The target is thioredoxin from Prevotella scopos.

Target sequence: MSECFSKKHLGNPISDMMEFGNKNADIVITTFISLRCTHCRKVVNDVINLLTQFPKRFLWRVVIDGVYHPAMPEDVFAKINARQLNLLRLYHQDKKQCMKALRGWNIMRNNIKDAYLIAAYRHQLEMLQSKNISHYPHIWVNDYIFPKEYTIKDLLCMQDEIIQLR

Starting nanobody, numbered sequentially along the chain: QVQLQESGGGLVQPGGSLRLSCTASESIRSFDSMGWYRQISGKERELVARIKTYRGITDYSDSVKGRFTITRDNTKNTVYLQMNSLKRGDTAVYYCNAFRDNFIDDENIWGQGTQVTVSS

Here is the predicted structure of the unmutated complex.
């Protein structure tokens, strides 16, 4: 099996990412997605299917893009990002409900007033902007950028190589 | 396997205090919550106190509010239950619990239990 992982990601960690699956898994999939991106929906469904079939083998981390400017008032930020904030609220309340919302791509708006949650998401977006991601979805597998030529399902054929690269 | 090691139980007079400790074999930040349950003889195991990893939100049963305090130390991977103003009705085996909301199944990890006896 040919190996094509050649680029390590150099970005700083993003704090407080949503995580699903086995925290001790050897293969960590990080997806940077946009709710406006139709291909992101397919990637999310493929990852959820993978985690469902192999619940011990993968850890999935998710960061959802939103709208942020340094001068943006907090109330404007919360309104524009109402879907993302509601998903994060749901994640902290009940990960299973968060997973259902992601699987169905049914992420409802909610006027979130929790200042702590708003600040945490704002900080995530500040860090996300520093990574200069030009296209969504953007995918990391362990320390490497996942090549655009591959699909999430291809990870099943590449597990041993990914583990050995660690 | 995640392991929880409890300590601090024992015999105490009514009105006294005890502090229970529970140390996890991995980072307690990996759980969604940690807490204490108790089993009074002849009854079902019941929640006493819980602390969520997210923001340190605490939850107490009505029977212990104002008397018991749950805290955590992330650097020591330890959760504490400070039990003050103990009553005879607090006599039970106290179990540490670590909870992880697995998107398929919930993961509950239990300690071995430590006996707390309040007697005169």

Structures and outcomes alike were computed, so every change in binding reported here is a predicted one, not a measured one.

Carrying arginine in place of Phe103, the binder was predicted to bind far worse than the starting design, which therefore remained the working design. Phe103 lies in CDR3, where its aromatic ring packed against Phe20, Leu51 and Met99 of the target. The arginine variant gave no reliable placement at the interface, so its new contacts cannot be read. A plausible reason is charge: arginine put a positive group among nonpolar target residues, with the target's Lys95 and Lys96 close by.

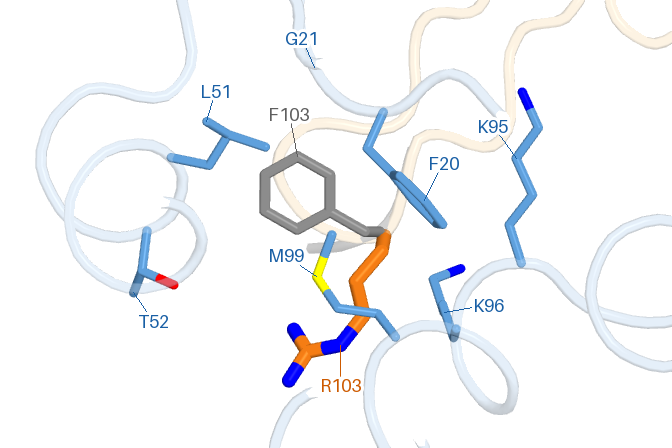
Close-up of arginine in place of Phe103, with the old side chain in gray, the new one in orange and target residues, including Phe20, Leu51 and Met99, in blue. Here and below, any dashes link polar atoms that lie close in one sampled model; a bond that most other predictions lack is treated as absent in the text.

There was reason to expect that arginine in place of Tyr54 would make binding to the target much weaker, and the mutation was not kept. Tyr54, in CDR2, rested against the target's His92 and Tyr116, an aromatic side chain meeting two other ring-bearing ones. With arginine there, the model again offered no dependable pose. The likely cost was the aromatic ring, which arginine cannot replace, though without a trustworthy pose this remains an inference.

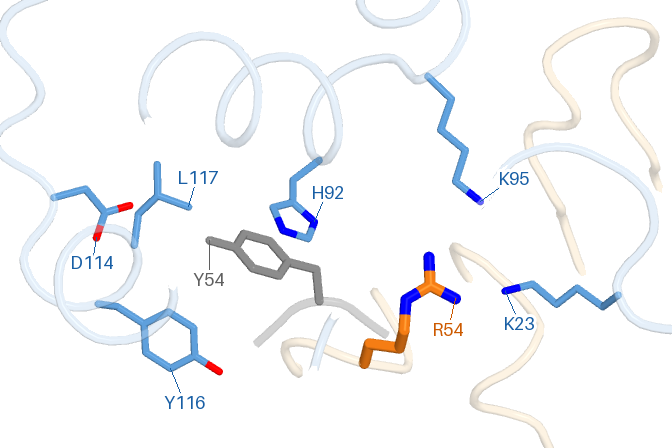
Close-up of arginine in place of Tyr54, laid onto the earlier design's pose, with target residues including His92, Asp114 and Tyr116.

The predicted binding outcome for isoleucine in place of Asp105, with the working design as the point of comparison, was a gain, and the mutation was carried forward. Asp105, in CDR3, had made no steady contact with the target. Isoleucine packed against the target's Pro55, while elsewhere the side chain of Asp101 lost a hydrogen bond to the backbone of Lys95. One inference is that the acidic group at 105 had no settled partner and could be given up cheaply; how much the new nonpolar contact added was unclear from this variant alone.

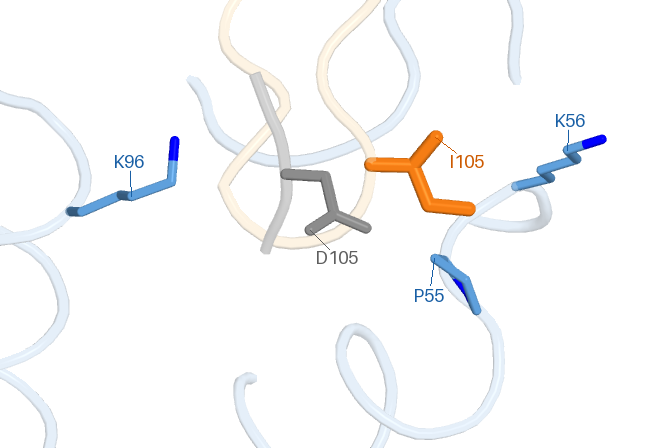
Close-up of isoleucine in place of Asp105, with target residues Pro55, Lys56 and Lys96.

The variant with threonine in place of Asn102 was thought to leave this binder about as able to bind the target as before, and the working design stayed unchanged. Asn102, in CDR3, packed against the target's Gly21, whereas threonine made only slight contact with it. Both side chains are small, polar and uncharged, which may be why the exchange mattered little despite the looser fit.

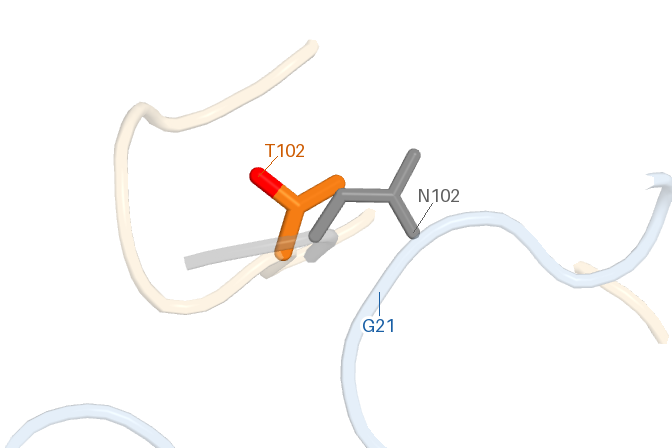
Close-up of threonine in place of Asn102, with target residue Gly21.

On a quick pass, methionine in place of Phe103 seemed to hurt binding, by prediction, and Phe103 was retained. In the working design, this CDR3 phenylalanine still packed against the target's Phe20, Leu51 and Met99. Methionine is also nonpolar, yet no pose could be assigned with confidence. The contacts therefore do not explain the loss, and polarity alone would not have foretold it.

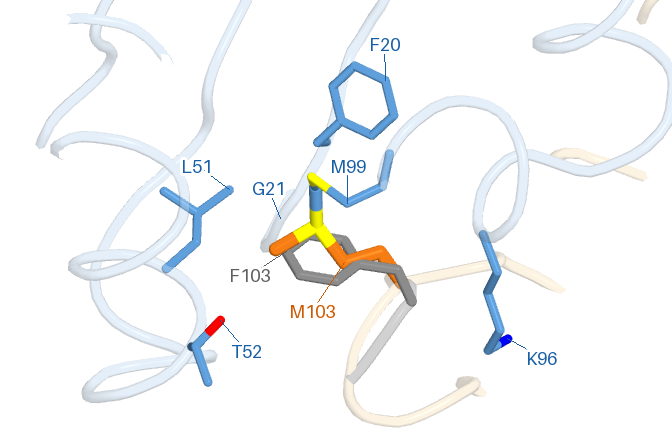
Close-up of methionine in place of Phe103, with target residues including Phe20, Leu51 and Met99.

Glycine in place of Phe103 likely made the binder, relative to the working design, a tighter one, and this mutation was carried forward. The packing of Phe103 on Phe20, Leu51 and Met99 gave way to light touches on Phe20, Lys95, Lys96 and Met99 of the target. Nearby, the binder's Ile104 came to pack on Met99, while Asp101 no longer packed on Lys95. The inference is that bulk at 103 was not needed, and that removing it may have let Ile104 take over part of the nonpolar contact.

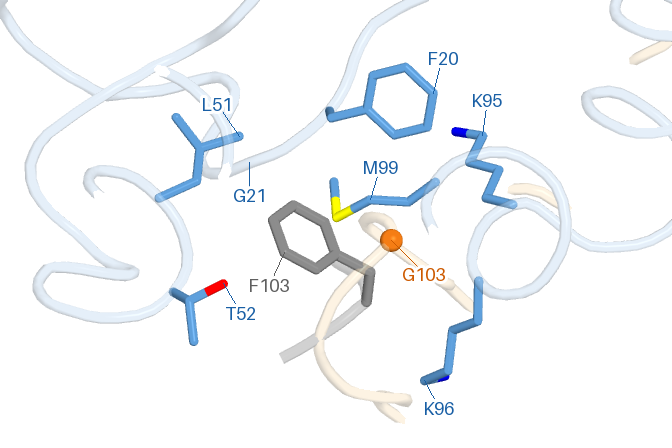
Close-up of glycine in place of Phe103, with target residues including Phe20, Lys95, Lys96 and Met99.

Carrying tyrosine in place of Asp101, the binder was predicted to bind about as well as the working design, which was left as it stood. Asp101, in CDR3, formed a salt bridge with the target's Lys96 and a hydrogen bond from its own backbone to Lys95, but also sat near the like charge of Asp94. Tyrosine kept the backbone hydrogen bond and packed on both lysines. Ile104 moved its packing from Met99 to Thr52. The lost salt bridge and the added packing may roughly have cancelled.

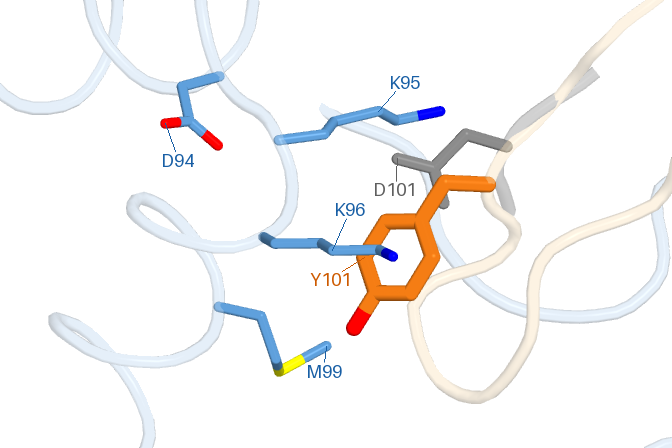
Close-up of tyrosine in place of Asp101, with target residues Asp94, Lys95, Lys96 and Met99.

There was reason to expect that tryptophan in place of Asp101 would make binding to the target much weaker, so Asp101 was retained. The salt bridge with Lys96 was gone, but tryptophan packed on the target's Phe20, Lys95, Lys96 and Met99 and kept the backbone hydrogen bond to Lys95. Glu26 of the binder gained a hydrogen bond to the target's Asn24, and Ile104 again exchanged Met99 for Thr52. Tyrosine had lost the same salt bridge without a clear penalty, so these contacts do not account for so large a loss.

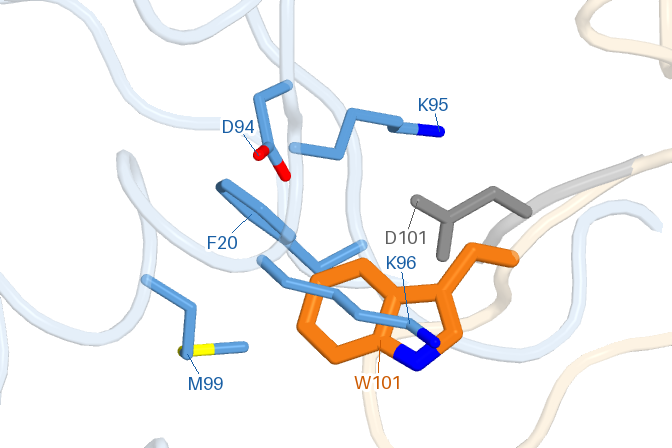
Close-up of tryptophan in place of Asp101, with target residues Phe20, Asp94, Lys95, Lys96 and Met99.

The predicted binding outcome for leucine in place of Ile105, with the working design as the point of comparison, was close to a wash, and Ile105 stayed. After the change to Gly103, Ile105 only grazed the target's Lys96. Leucine packed against Pro55 instead. The two side chains are alike in size and nonpolar character, and that similarity may explain why so little changed.

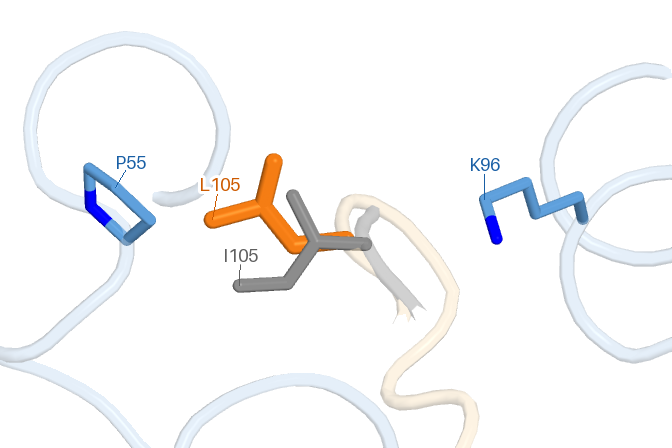
Close-up of leucine in place of Ile105, with target residues Pro55 and Lys96.

The variant with glycine in place of Ile105 was thought to leave this binder about as able to bind the target as before, and it was not adopted. Glycine, like isoleucine, made only slight contact with Lys96. Asp101 gained packing on Lys95 and a side-chain hydrogen bond to the backbone of Lys96. A side chain at 105 thus seemed to contribute little in this context, which suggests that the earlier gain on replacing Asp105 owed more to losing the acid than to touching Pro55.

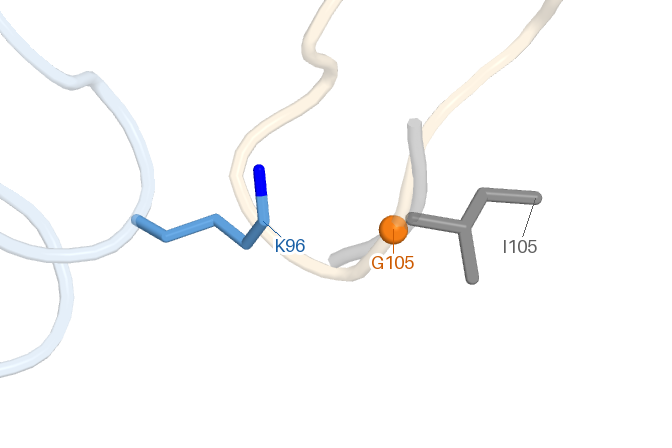
Close-up of glycine in place of Ile105, with target residue Lys96.

On a quick pass, glutamate in place of Arg55 seemed to hurt binding badly, by prediction, and Arg55 was kept. This CDR2 arginine formed a salt bridge with the target's Asp114 and packed on Tyr116. Glutamate made no steady contact, and the packing Asp101 gained on Lys96 evidently did not compensate. The probable reason is charge: an acid cannot pair with Asp114 and would tend to repel it.

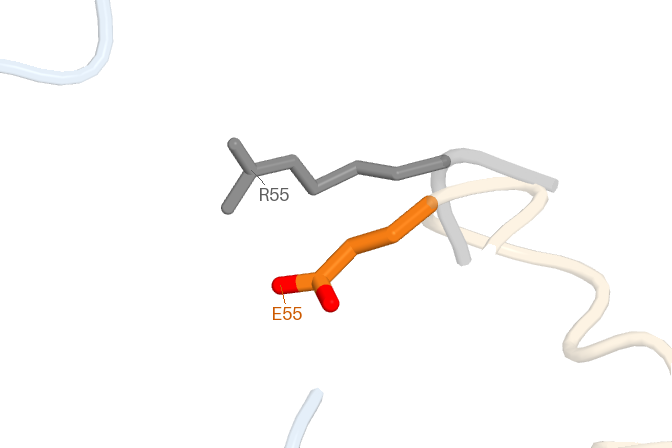
Close-up of glutamate in place of Arg55, with the old binder laid onto the new pose and no target residue close enough to be drawn.

Tyrosine in place of Phe31 likely made the binder, relative to the working design, a tighter one, and the mutation was carried forward. Phe31, in CDR1, had no steady contact with the target, whereas tyrosine packed on Lys23. Around it, Glu26 formed a salt bridge with Lys23, and the side chain of Arg100 gained a hydrogen bond to the backbone of Gly21, though Arg100 also came near the like charge of Lys95. Tyrosine keeps the aromatic ring and adds a polar hydroxyl, a combination that may suit a spot beside a lysine.

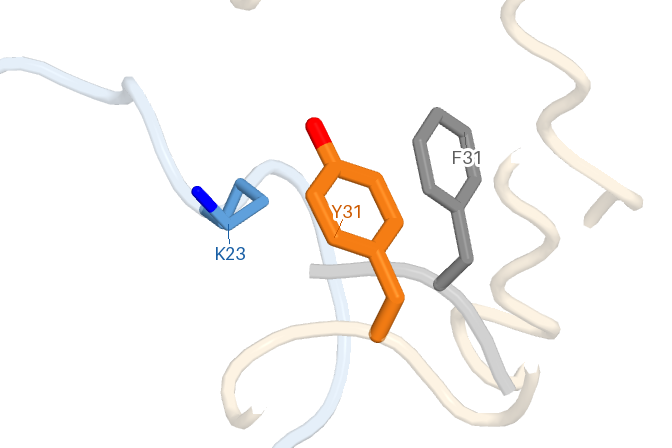
Close-up of tyrosine in place of Phe31, with target residue Lys23.

Carrying isoleucine in place of Arg55, the binder was predicted to bind far worse than the working design, and Arg55 remained. The salt bridge with the target's Asp114 and the packing on Tyr116 both disappeared, and isoleucine found no steady contact of its own. Asp101 gained a side-chain hydrogen bond to the backbone of Lys96. Isoleucine carries no charge to pair with Asp114, which is the simplest explanation for the loss.

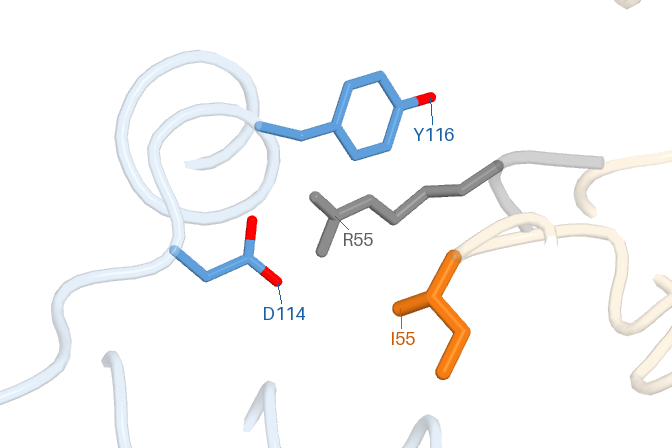
Close-up of isoleucine in place of Arg55, with target residues Asp114 and Tyr116.

There was reason to expect that aspartate in place of Tyr31 would make binding to the target much weaker, and Tyr31 was retained. An acid near Lys23 might look favorable on charge alone, yet aspartate made no steady contact. The salt bridge from Glu26 to Lys23 was lost, as were the packing of Arg100 on Lys23 and its hydrogen bond to the backbone of Gly21. The missing aromatic ring is a likely cause, since aspartate is small and cannot supply the same packing.

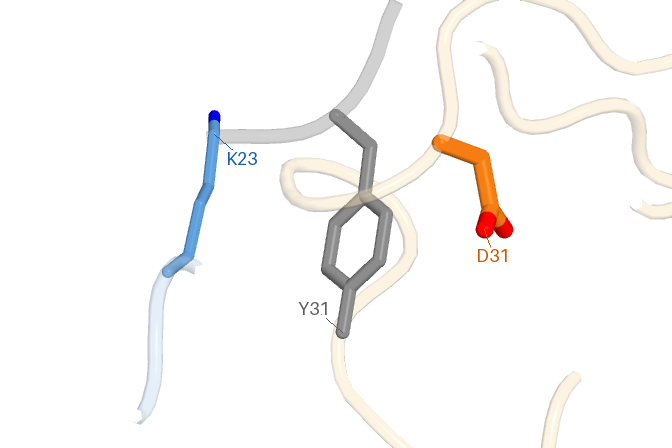
Close-up of aspartate in place of Tyr31, with target residue Lys23.

The predicted binding outcome for threonine in place of Ser30, with the working design as the point of comparison, was a loss, and Ser30 stayed. This CDR1 serine made only slight contact with the target's Lys23, while the larger threonine packed on it. At the same time, Glu26 lost its salt bridge with Lys23, and Arg100 lost its hydrogen bond to the backbone of Gly21 and moved away from Lys95. The added bulk may have cost more in neighboring polar contacts than it gained.

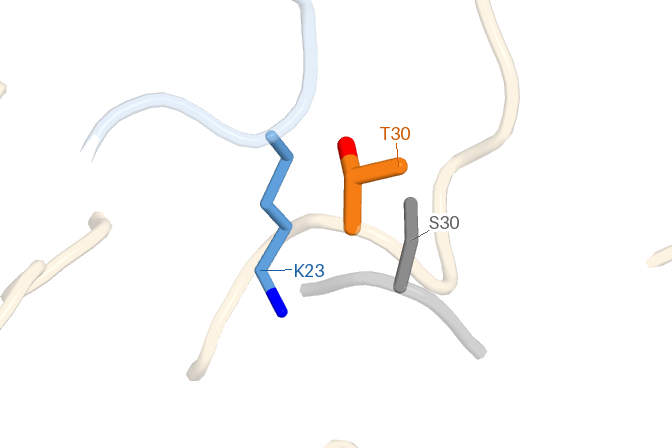
Close-up of threonine in place of Ser30, with target residue Lys23.

The variant with phenylalanine in place of Ile104 was thought to leave this binder about as able to bind the target as before, and Ile104 was kept. Isoleucine, in CDR3, packed on the target's Leu51 and Met99; phenylalanine held both and added Thr52. Both side chains are nonpolar, which probably suits this patch in either form.

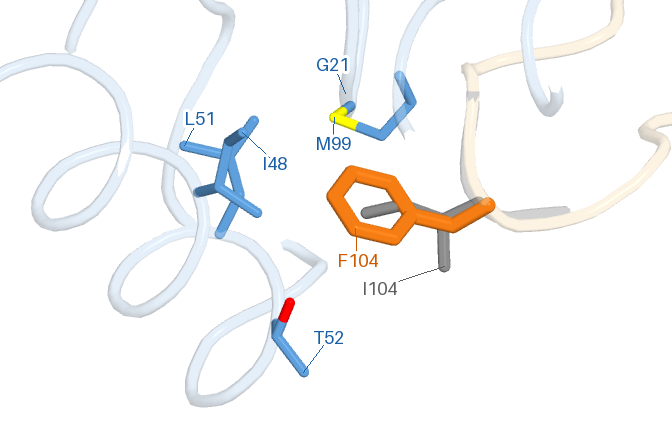
Close-up of phenylalanine in place of Ile104, with target residues including Leu51, Thr52 and Met99.

The best design overall was the working design with Tyr31, Gly103 and Ile105. It was predicted to bind far better than the starting design, although its modelled interface carried only moderate confidence.

Final design: QVQLQESGGGLVQPGGSLRLSCTASESIRSYDSMGWYRQISGKERELVARIKTYRGITDYSDSVKGRFTITRDNTKNTVYLQMNSLKRGDTAVYYCNAFRDNGIIDENIWGQGTQVTVSS

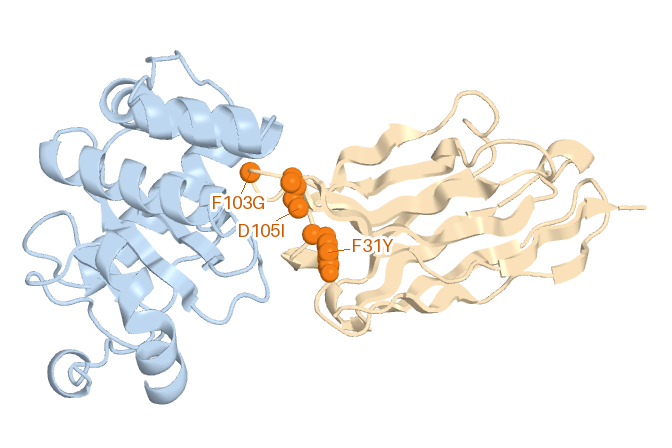
The whole final complex, with the target in pale blue, the binder in pale orange and the side chains that differ from the start as orange spheres.

Taken together, the predictions favor a binder that matches this target's charges and keeps its bulk in the right places. In CDR2, Arg55 appeared essential for pairing with Asp114; neither an acid nor a nonpolar side chain replaced it. An aromatic residue at 54 was favored beside His92 and Tyr116, although only arginine was tried there. In CDR1, tyrosine at 31 was preferred over phenylalanine and aspartate for packing on Lys23, with a small serine beside it at 30.

In CDR3, position 103 favored glycine over phenylalanine, methionine and arginine, while 104 accepted isoleucine or phenylalanine against Leu51 and Met99. Position 105 did better without its acid, and isoleucine, leucine and glycine served about equally. At 101, aspartate and tyrosine were comparable beside Lys95 and Lys96, but tryptophan was to be avoided, for reasons the contacts leave open. Position 102 tolerated a small polar exchange. Asp32 and Asp106 were modelled in salt bridges with Lys95 and Lys96, respectively; neither was varied, so their importance is only inferred.